A tryptophan on one helix of the target, a transcriptional regulator from Acinetobacter, is the landmark of this binding site. Around it lies a mostly helical surface that mixes hydrophobic side chains with charged ones and includes a short loop. The binder is a nanobody (VHH).

Target sequence: MSNQIHIDEEIMKMSAYVENMKQDSDRGAVLSFAAALEERLKEIIILFLRDSKSASELLNGFNAPLGTFSAKILMAHALGLITDKEFKEIQTLRKIRNRFAHSWENIDFETNDIKAILYTLPVIGLSPEEKSKPKAYFYNWAGLLLARLLWRNNYSKKEKRKEGEFDNLSKVIDNHPHLL

Starting nanobody: EVQLVESGGGVVQPGGSLRLSCAASGFNFSSFWTHWVRQAPGKGPEWVSSILTIGNVRLYADSVKGRFTISRDNSKNTLYLQMNSLRPEDTALYYCARTRFFSEDGEEILRSIDYSSQGTLVTVSS

This is the structural model for those sequences.
């Protein structure tokens, strides 16, 4: 009951967030989407790591080692919590975000180099008409990626790390008496 | 009470068009993934299309891609399926369904349905 209510609230919040992004400039939407991705990656990682002070210190606070977007991307990928394809997609978004962040000009998804980068992203289920519209392309790709990563929480919870059970010397000797 | 009530089925000639509607009530329509499923005579259910709440992302089975368009109107709590270029093999009982779980795989979607409508018959014949 309460878990289902929580999931409903998270879906509704994410959906509203994406719809509000559509009201922003293309620059604003890309920045907001990058922030949403970072929060998704943070949650995916913390749900997977042991509940510990060490996990909290890695992700939270001043100078946290995994405090940056770049660090979260690398860690999530190294832990197998995002696929090679998702990793490449997120790195492509970073290229787009950096292009918007370093320009004083009024650029948008129709800007040639931004459009070219955007069209390298994989999309699913777009009509030919939608594929010809960079804004529609972006939001369909973005919405699908956020949905995948929201559901990735379930994998992280299921595969949450536990303190290992390690063989001791006695067990090693019992299993391999010829070594001694 | 959770309800999904579909309409718009009928008889149409090959190449024709139909628009199905599915009215939802008794639940928070905006928070569920919604789907169209069809069942041809003597066959098992086949996933047709989905629309995800996040980003209004639309997914289609290969057999209908380019011909069918799913949409939803949250202000009217209604799901739609626009079916164009209909073929005899599209003849089936069409029903709408909801899931709480995200999936891009049609068979996983079918297993995850927690509520579905009764269905409306679409017949494509000469």
């Amino acid at each position: 009951m309460s878990n289902q209510i929580h999931i409903d609230e998270e879906i509704m919040k994410m959906s509203a967030y994406v719809e509000n992004m559509k009201q922003d400039s293309d620059r604003g939407a890309v920045l907001s989407f990058a922030a949403a991705l970072e929060e998704r990656l943070k949650e995916i990682i913390i749900l997977f790591l042991r509940d510990s002070k060490s996990a909290s210190e890695l992700l939270n606070g001043f100078n946290a080692p995994l405090g940056t977007f770049s660090a979260k991307i690398l860690m999530a990928h190294a832990l197998g919590l995002i696929t090679d394809k998702e990793f490449k997609e997120i790195q492509t978004l970073r290229k787009i975000r950096n292009r918007f962040a370093h320009s004083w000009e009024n650029i948008d998804f129709e800007t040639n180099d931004i459009k070219a980068i955007l069209y390298t992203l994989p999309v699913i289920g777009l009509s030919p008409e939608e594929k010809s519209k960079p804004k529609a392309y972006f939001y369909n790709w973005a919405g699908l990626l956020l949905a995948r990563l929201l559901w990735r929480n379930n994998y992280s919870k299921k595969e949450k790390r536990k303190e290992g059970e390690f063989d001791n010397l006695s067990k090693v000797i019992d299993n391999h008496p010829h070594l001694l | 009470e959770v309800q999904l009530v579909e309409s718009g089925g009928g008889v149409v000639q090959p190449g024709g068009s139909l628009r199905l509607s599915c009215a939802a009530s008794g639940f928070n329509f905006s928070s569920f993934w919604t789907h169209w499923v069809r069942q041809a005579p003597g066959k098992g259910p086949e996933w047709v299309s989905s629309i995800l709440t996040i980003g209004n992302v639309r997914l289609y089975a290969d057999s209908v891609k380019g011909r069918f368009t799913i949409s939803r109107d949250n202000s009217k709590n209604t799901l739609y399926l626009q079916m164009n270029s209909l073929r005899p093999e599209d003849t089936a009982l069409y029903y709408c369904a909801r899931t709480r779980f995200f999936s891009e795989d049609g068979e996983e979607i079918l297993r995850s349905i927690d509520y579905s409508s009764q269905g409306t018959l679409v017949t494509v014949s000469s």

Every structure and every effect on binding described here is predicted by computation, not measured. Numbering runs sequentially along each chain rather than by an antibody scheme. Each variant is compared with the parent, meaning the best design so far, and its mutations are carried forward only if it scores above that parent.

The first mutation, I54L, alters a nanobody isoleucine that rests against the target's Met14, Ser15, Gly143 and Ala147. The variant scores below the parent and cannot be placed on the target with confidence. Leucine is as large and as hydrophobic as isoleucine but branches farther from the backbone, so this spot between helices probably selects for shape.

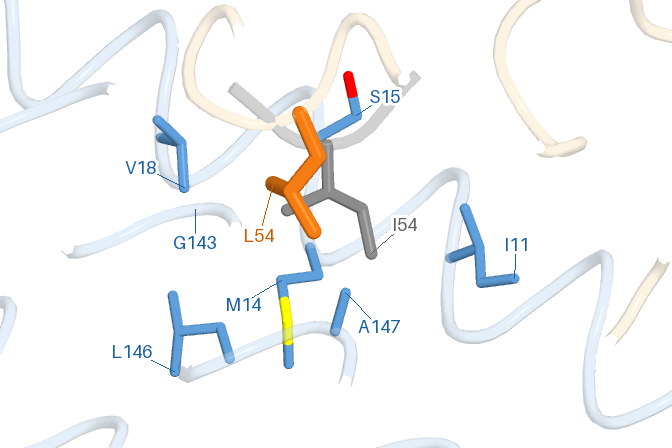
I54L is shown with target Met14, Ser15, Gly143 and Ala147, the old side chain in gray, the new one in orange and the target's residues in blue. Dashes in these pictures mark polar contacts in a single prediction; the text follows the consensus of the predictions, so the two can differ.

L52T changes a leucine that only grazes target Leu144 and Ala147. The result is a poorer predicted binder, with no reliable pose. Such light contact explains little, although the shorter, more polar threonine may support the surrounding nanobody loop less well.

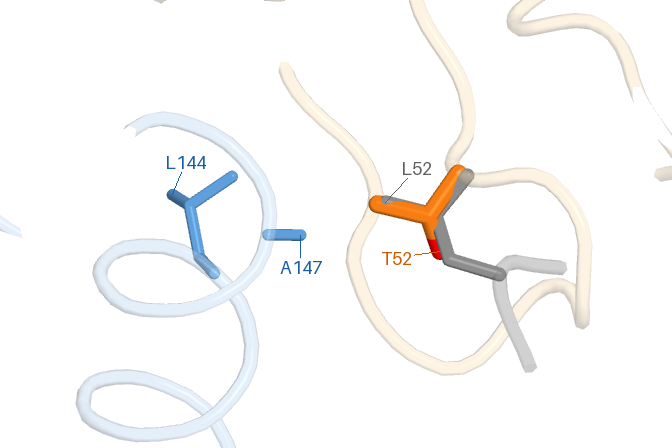
L52T is shown beside target Leu144 and Ala147.

In R58E+F102Y, the nanobody's Arg58 starts with a salt bridge to target Glu130, and its Phe102 lies against target Leu144, Ala147, Arg148 and Trp151. The pair is predicted to be harmful, and the complex becomes uncertain. Glutamate could repel Glu130, and the tyrosine hydroxyl could be costly to bury, but the two effects cannot be separated.

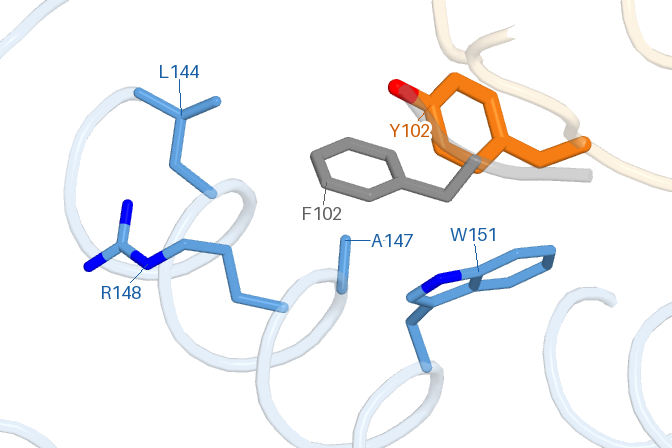
F102Y is shown among target Leu144, Ala147, Arg148 and Trp151.

R58N+E104F replaces the same bridging arginine along with the nanobody's Glu104, which touches target Leu144 and pairs with Arg148. This variant scores below the parent and has no dependable placement. Removing two salt bridges at once is a plausible cause, though neither mutation can be blamed individually.

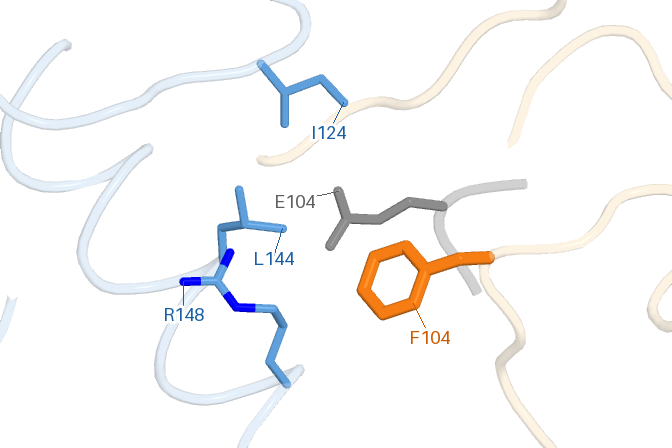
E104F is shown near target Ile124, Leu144 and Arg148.

R100Y exchanges an arginine that contacts target Gln4 and forms a salt bridge with Asp8. It gives a poorer predicted binder, whose position on the target is unresolved. Neutral tyrosine presumably cannot replace the attraction between arginine and aspartate.

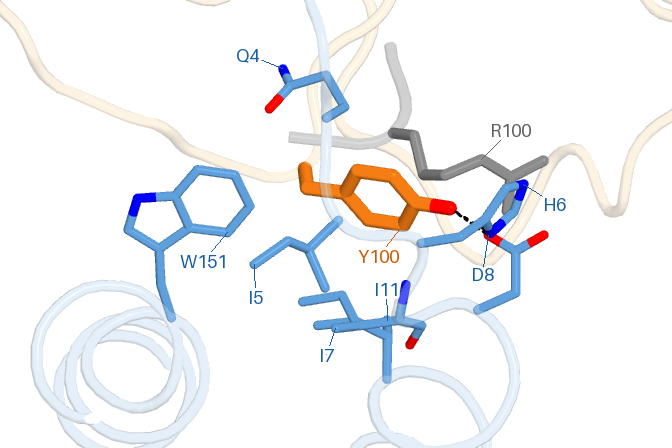
R100Y is shown with target Gln4, Ile7, Asp8 and Trp151.

D105E adds one methylene group to an aspartate that has no lasting contact with the target. The variant scores above the parent and takes its place. Glu105 makes no steady contact either, so its contacts do not explain the gain. Some contacts elsewhere differ in this new parent.

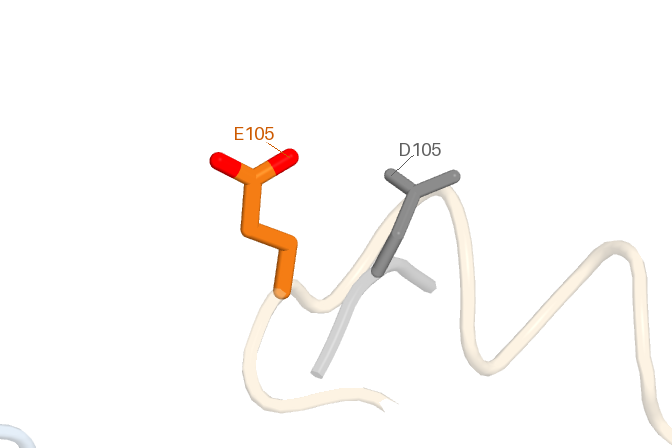
D105E is shown with no target residue near enough to draw.

F101M replaces a phenylalanine that leans on target Trp151. The mutation is predicted to be harmful. Methionine still reaches the tryptophan, but the nanobody's Asn56 loses its hydrogen bond to target Glu19, and its Lys65 leaves target Gly125. A rigid ring may hold the nanobody against the indole more steadily than a flexible chain does.

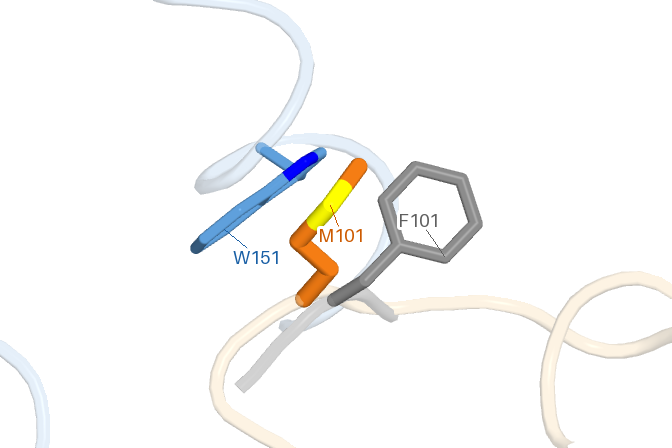
F101M is shown next to target Trp151.

I54G removes the side chain that, in this parent, sits against target Met14 and Ala147. The variant scores far below the parent, and no convincing pose emerges. Glycine likely leaves a hydrophobic space empty and loosens the loop. Together with I54L, this suggests that both bulk and shape matter here.

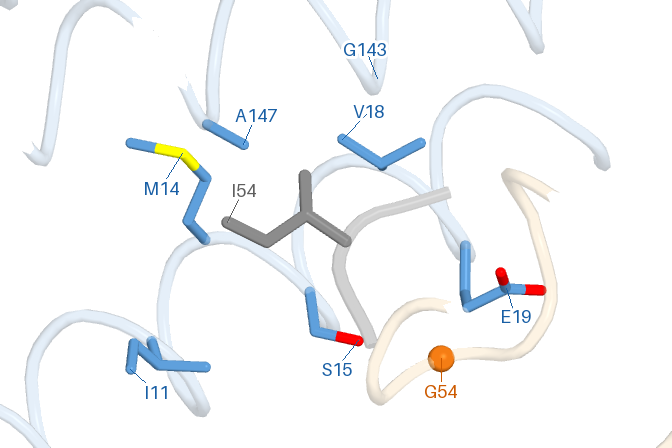
I54G is laid onto the parent's pose, near target Met14, Ser15, Gly143 and Ala147.

L59F puts a ring in place of a leucine lying against target Ile124 and Leu144. This is a far poorer predicted binder, without a trustworthy placement. Both residues are hydrophobic, so the trouble may be the greater width and rigidity of phenylalanine.

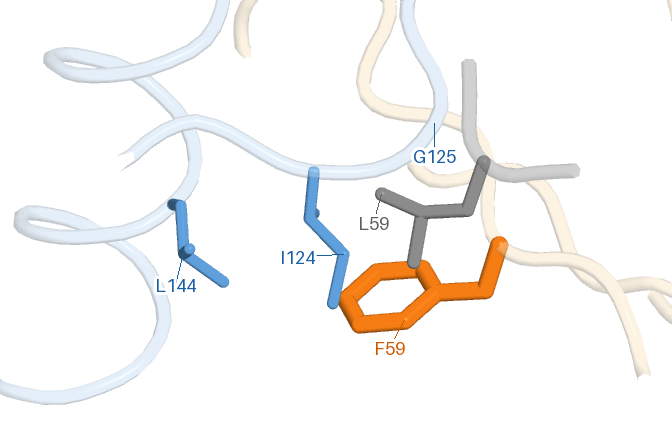
L59F is shown with target Ile124, Gly125 and Leu144.

G55I adds a side chain to a glycine whose backbone hydrogen-bonds to target Lys22. The change is predicted to be very harmful, leaving the pose undetermined. Glycine can adopt backbone angles that strain a β-branched residue, so isoleucine may distort the turn or simply crowd the target.

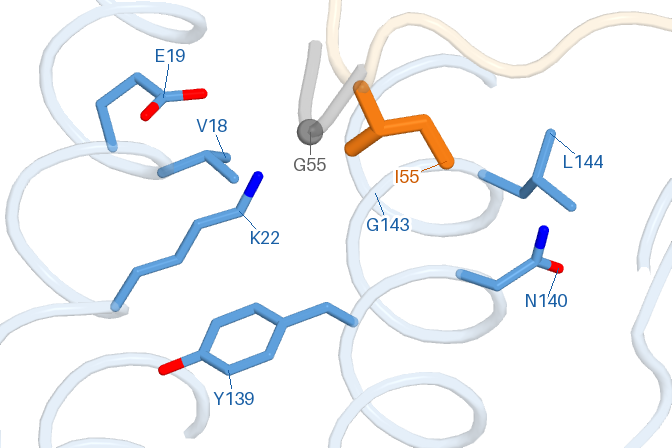
G55I is shown near target Val18, Glu19, Lys22 and Asn140.

V57L lengthens a valine nestled against target Asn140, Gly143 and Leu144. It scores far below the parent and yields no well-defined complex. Valine probably already fills the shallow space beside the target's glycine, leaving little room for another carbon.

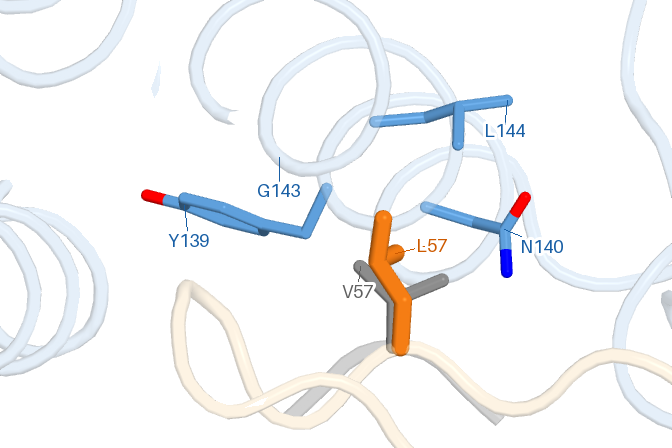
V57L is shown against target Asn140, Gly143 and Leu144.

R100Y+F101V changes two nanobody neighbors. Arg100 now touches target Ile7 and Trp151 as well as bridging to Asp8, while Phe101 also meets Trp151. The combination is a poorer predicted binder. Tyr100 contacts target Gln4, and Val101 scarcely reaches Trp151. The nanobody also loses the hydrogen bond from its Ser31 to Asp8 and the contact from its Lys65 to Gly125. As with the single mutations at these positions, the charge and the ring may both be missed.

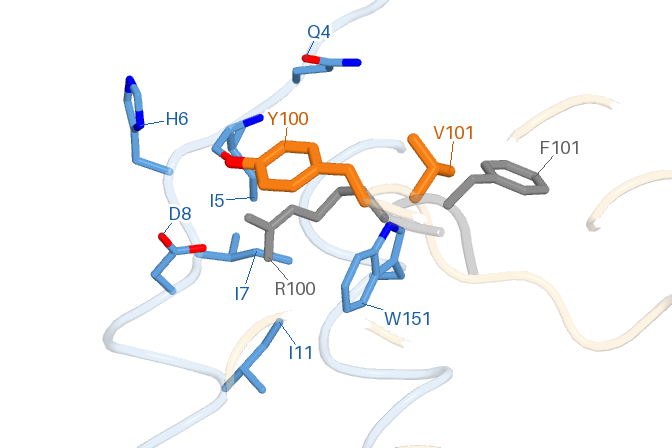
R100Y+F101V is shown with target Gln4, Ile7, Asp8 and Trp151.

T53R replaces a threonine that hydrogen-bonds through its backbone to target Ser15. The variant scores below the parent. Arg53 keeps that bond, bridges to target Asp8 and touches Ile11, while the nanobody's Leu52 and Ile54 gain contacts with Leu144 and Ile11, respectively. However, its Ser31 loses both hydrogen bond and packing with Asp8, and its Asn56 loses the bond to Glu19. A new salt bridge may not repay the interactions it displaces.

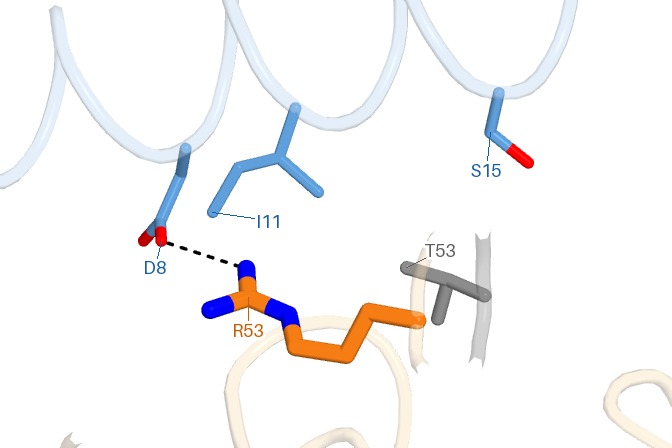
T53R is shown beside target Asp8, Ile11 and Ser15.

R100E reverses the charge of the arginine that pairs with target Asp8 and lies along Ile7 and Trp151. A far poorer predicted binder results, with no credible pose. Glutamate probably repels Asp8, which would explain a heavier penalty than neutral tyrosine incurs.

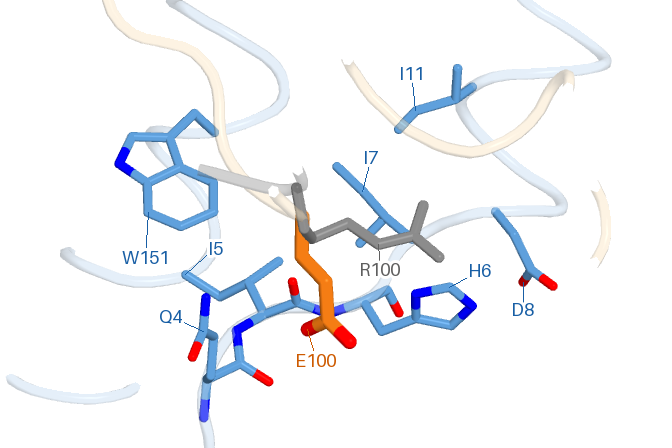
R100E is shown with target Ile7, Asp8, Ile11 and Trp151.

E104W replaces the glutamate that now touches target Ile124 and Leu144 and bridges to Arg148. The mutation is predicted to be helpful and joins D105E in the parent. Trp104 rests on Ile124, and the salt bridge is gone. The nanobody's Asn28, Trp33 and Leu52 gain contacts with target Asp8, Ala147 and Leu144, respectively, while its Val57, Leu59 and Phe102 lose those with Gly143, Ile124 and Arg148. A large ring may suit this hydrophobic patch better than a charge, though the wider rearrangement could also contribute. The earlier E104F came with R58N, so it never tested a ring alone.

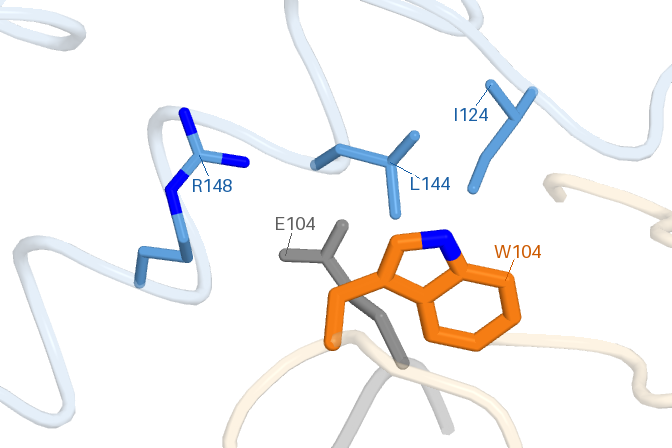
E104W is shown near target Ile124, Leu144 and Arg148.

W33D+L52M changes a tryptophan in contact with target Ala147 and a leucine in contact with target Leu144. The variant scores above the parent, and both mutations are kept. Asp33 has no stable target contact, Met52 stays on Leu144, and the nanobody's Arg58 loses its salt bridge to Glu130. Methionine, unlike the earlier threonine, is long and nonpolar and may settle more comfortably here. Still, the contacts offer no clear explanation, and neither mutation can take sole credit.

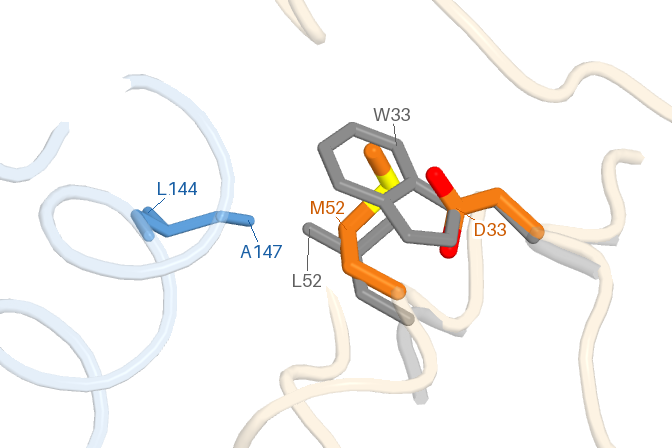
W33D+L52M is shown with target Leu144 and Ala147.

The best design overall carries W33D+L52M+E104W+D105E. It scores far above the start, and its interface is predicted with confidence.

Final nanobody: EVQLVESGGGVVQPGGSLRLSCAASGFNFSSFDTHWVRQAPGKGPEWVSSIMTIGNVRLYADSVKGRFTISRDNSKNTLYLQMNSLRPEDTALYYCARTRFFSWEGEEILRSIDYSSQGTLVTVSS

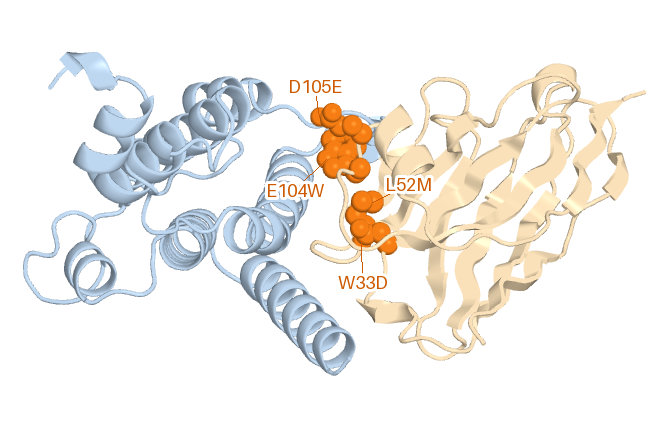
The whole final complex is shown with the target in pale blue, the nanobody in pale orange and the side chains that differ from the start as orange spheres.

The predictions favor a binder that meets this target's helices with closely fitted hydrophobic side chains. The nanobody's Ile54 sits among target Ile11, Met14, Gly143 and Ala147, and its Val57 and Met52 cover Leu144. Its Thr53 and Gly55 supply backbone hydrogen bonds to target Ser15 and Lys22. Near target Trp151, the preferred residues are an aromatic Phe101 and a long, positive Arg100, which shares target Asp8 with the nanobody's Ser31. Along the target's loop, the nanobody's Leu59 and the backbone of its Tyr60 meet Gly125, while its large Trp104 spans Ile124 and the helical Leu144.

The salt bridges to target Glu130 and Arg148 appear dispensable. The predictions argue against enlarging nanobody positions 53, 55, 57 or 59, reshaping or removing the Ile54 side chain, giving up the ring at 101, and neutralizing or reversing the charge at 100.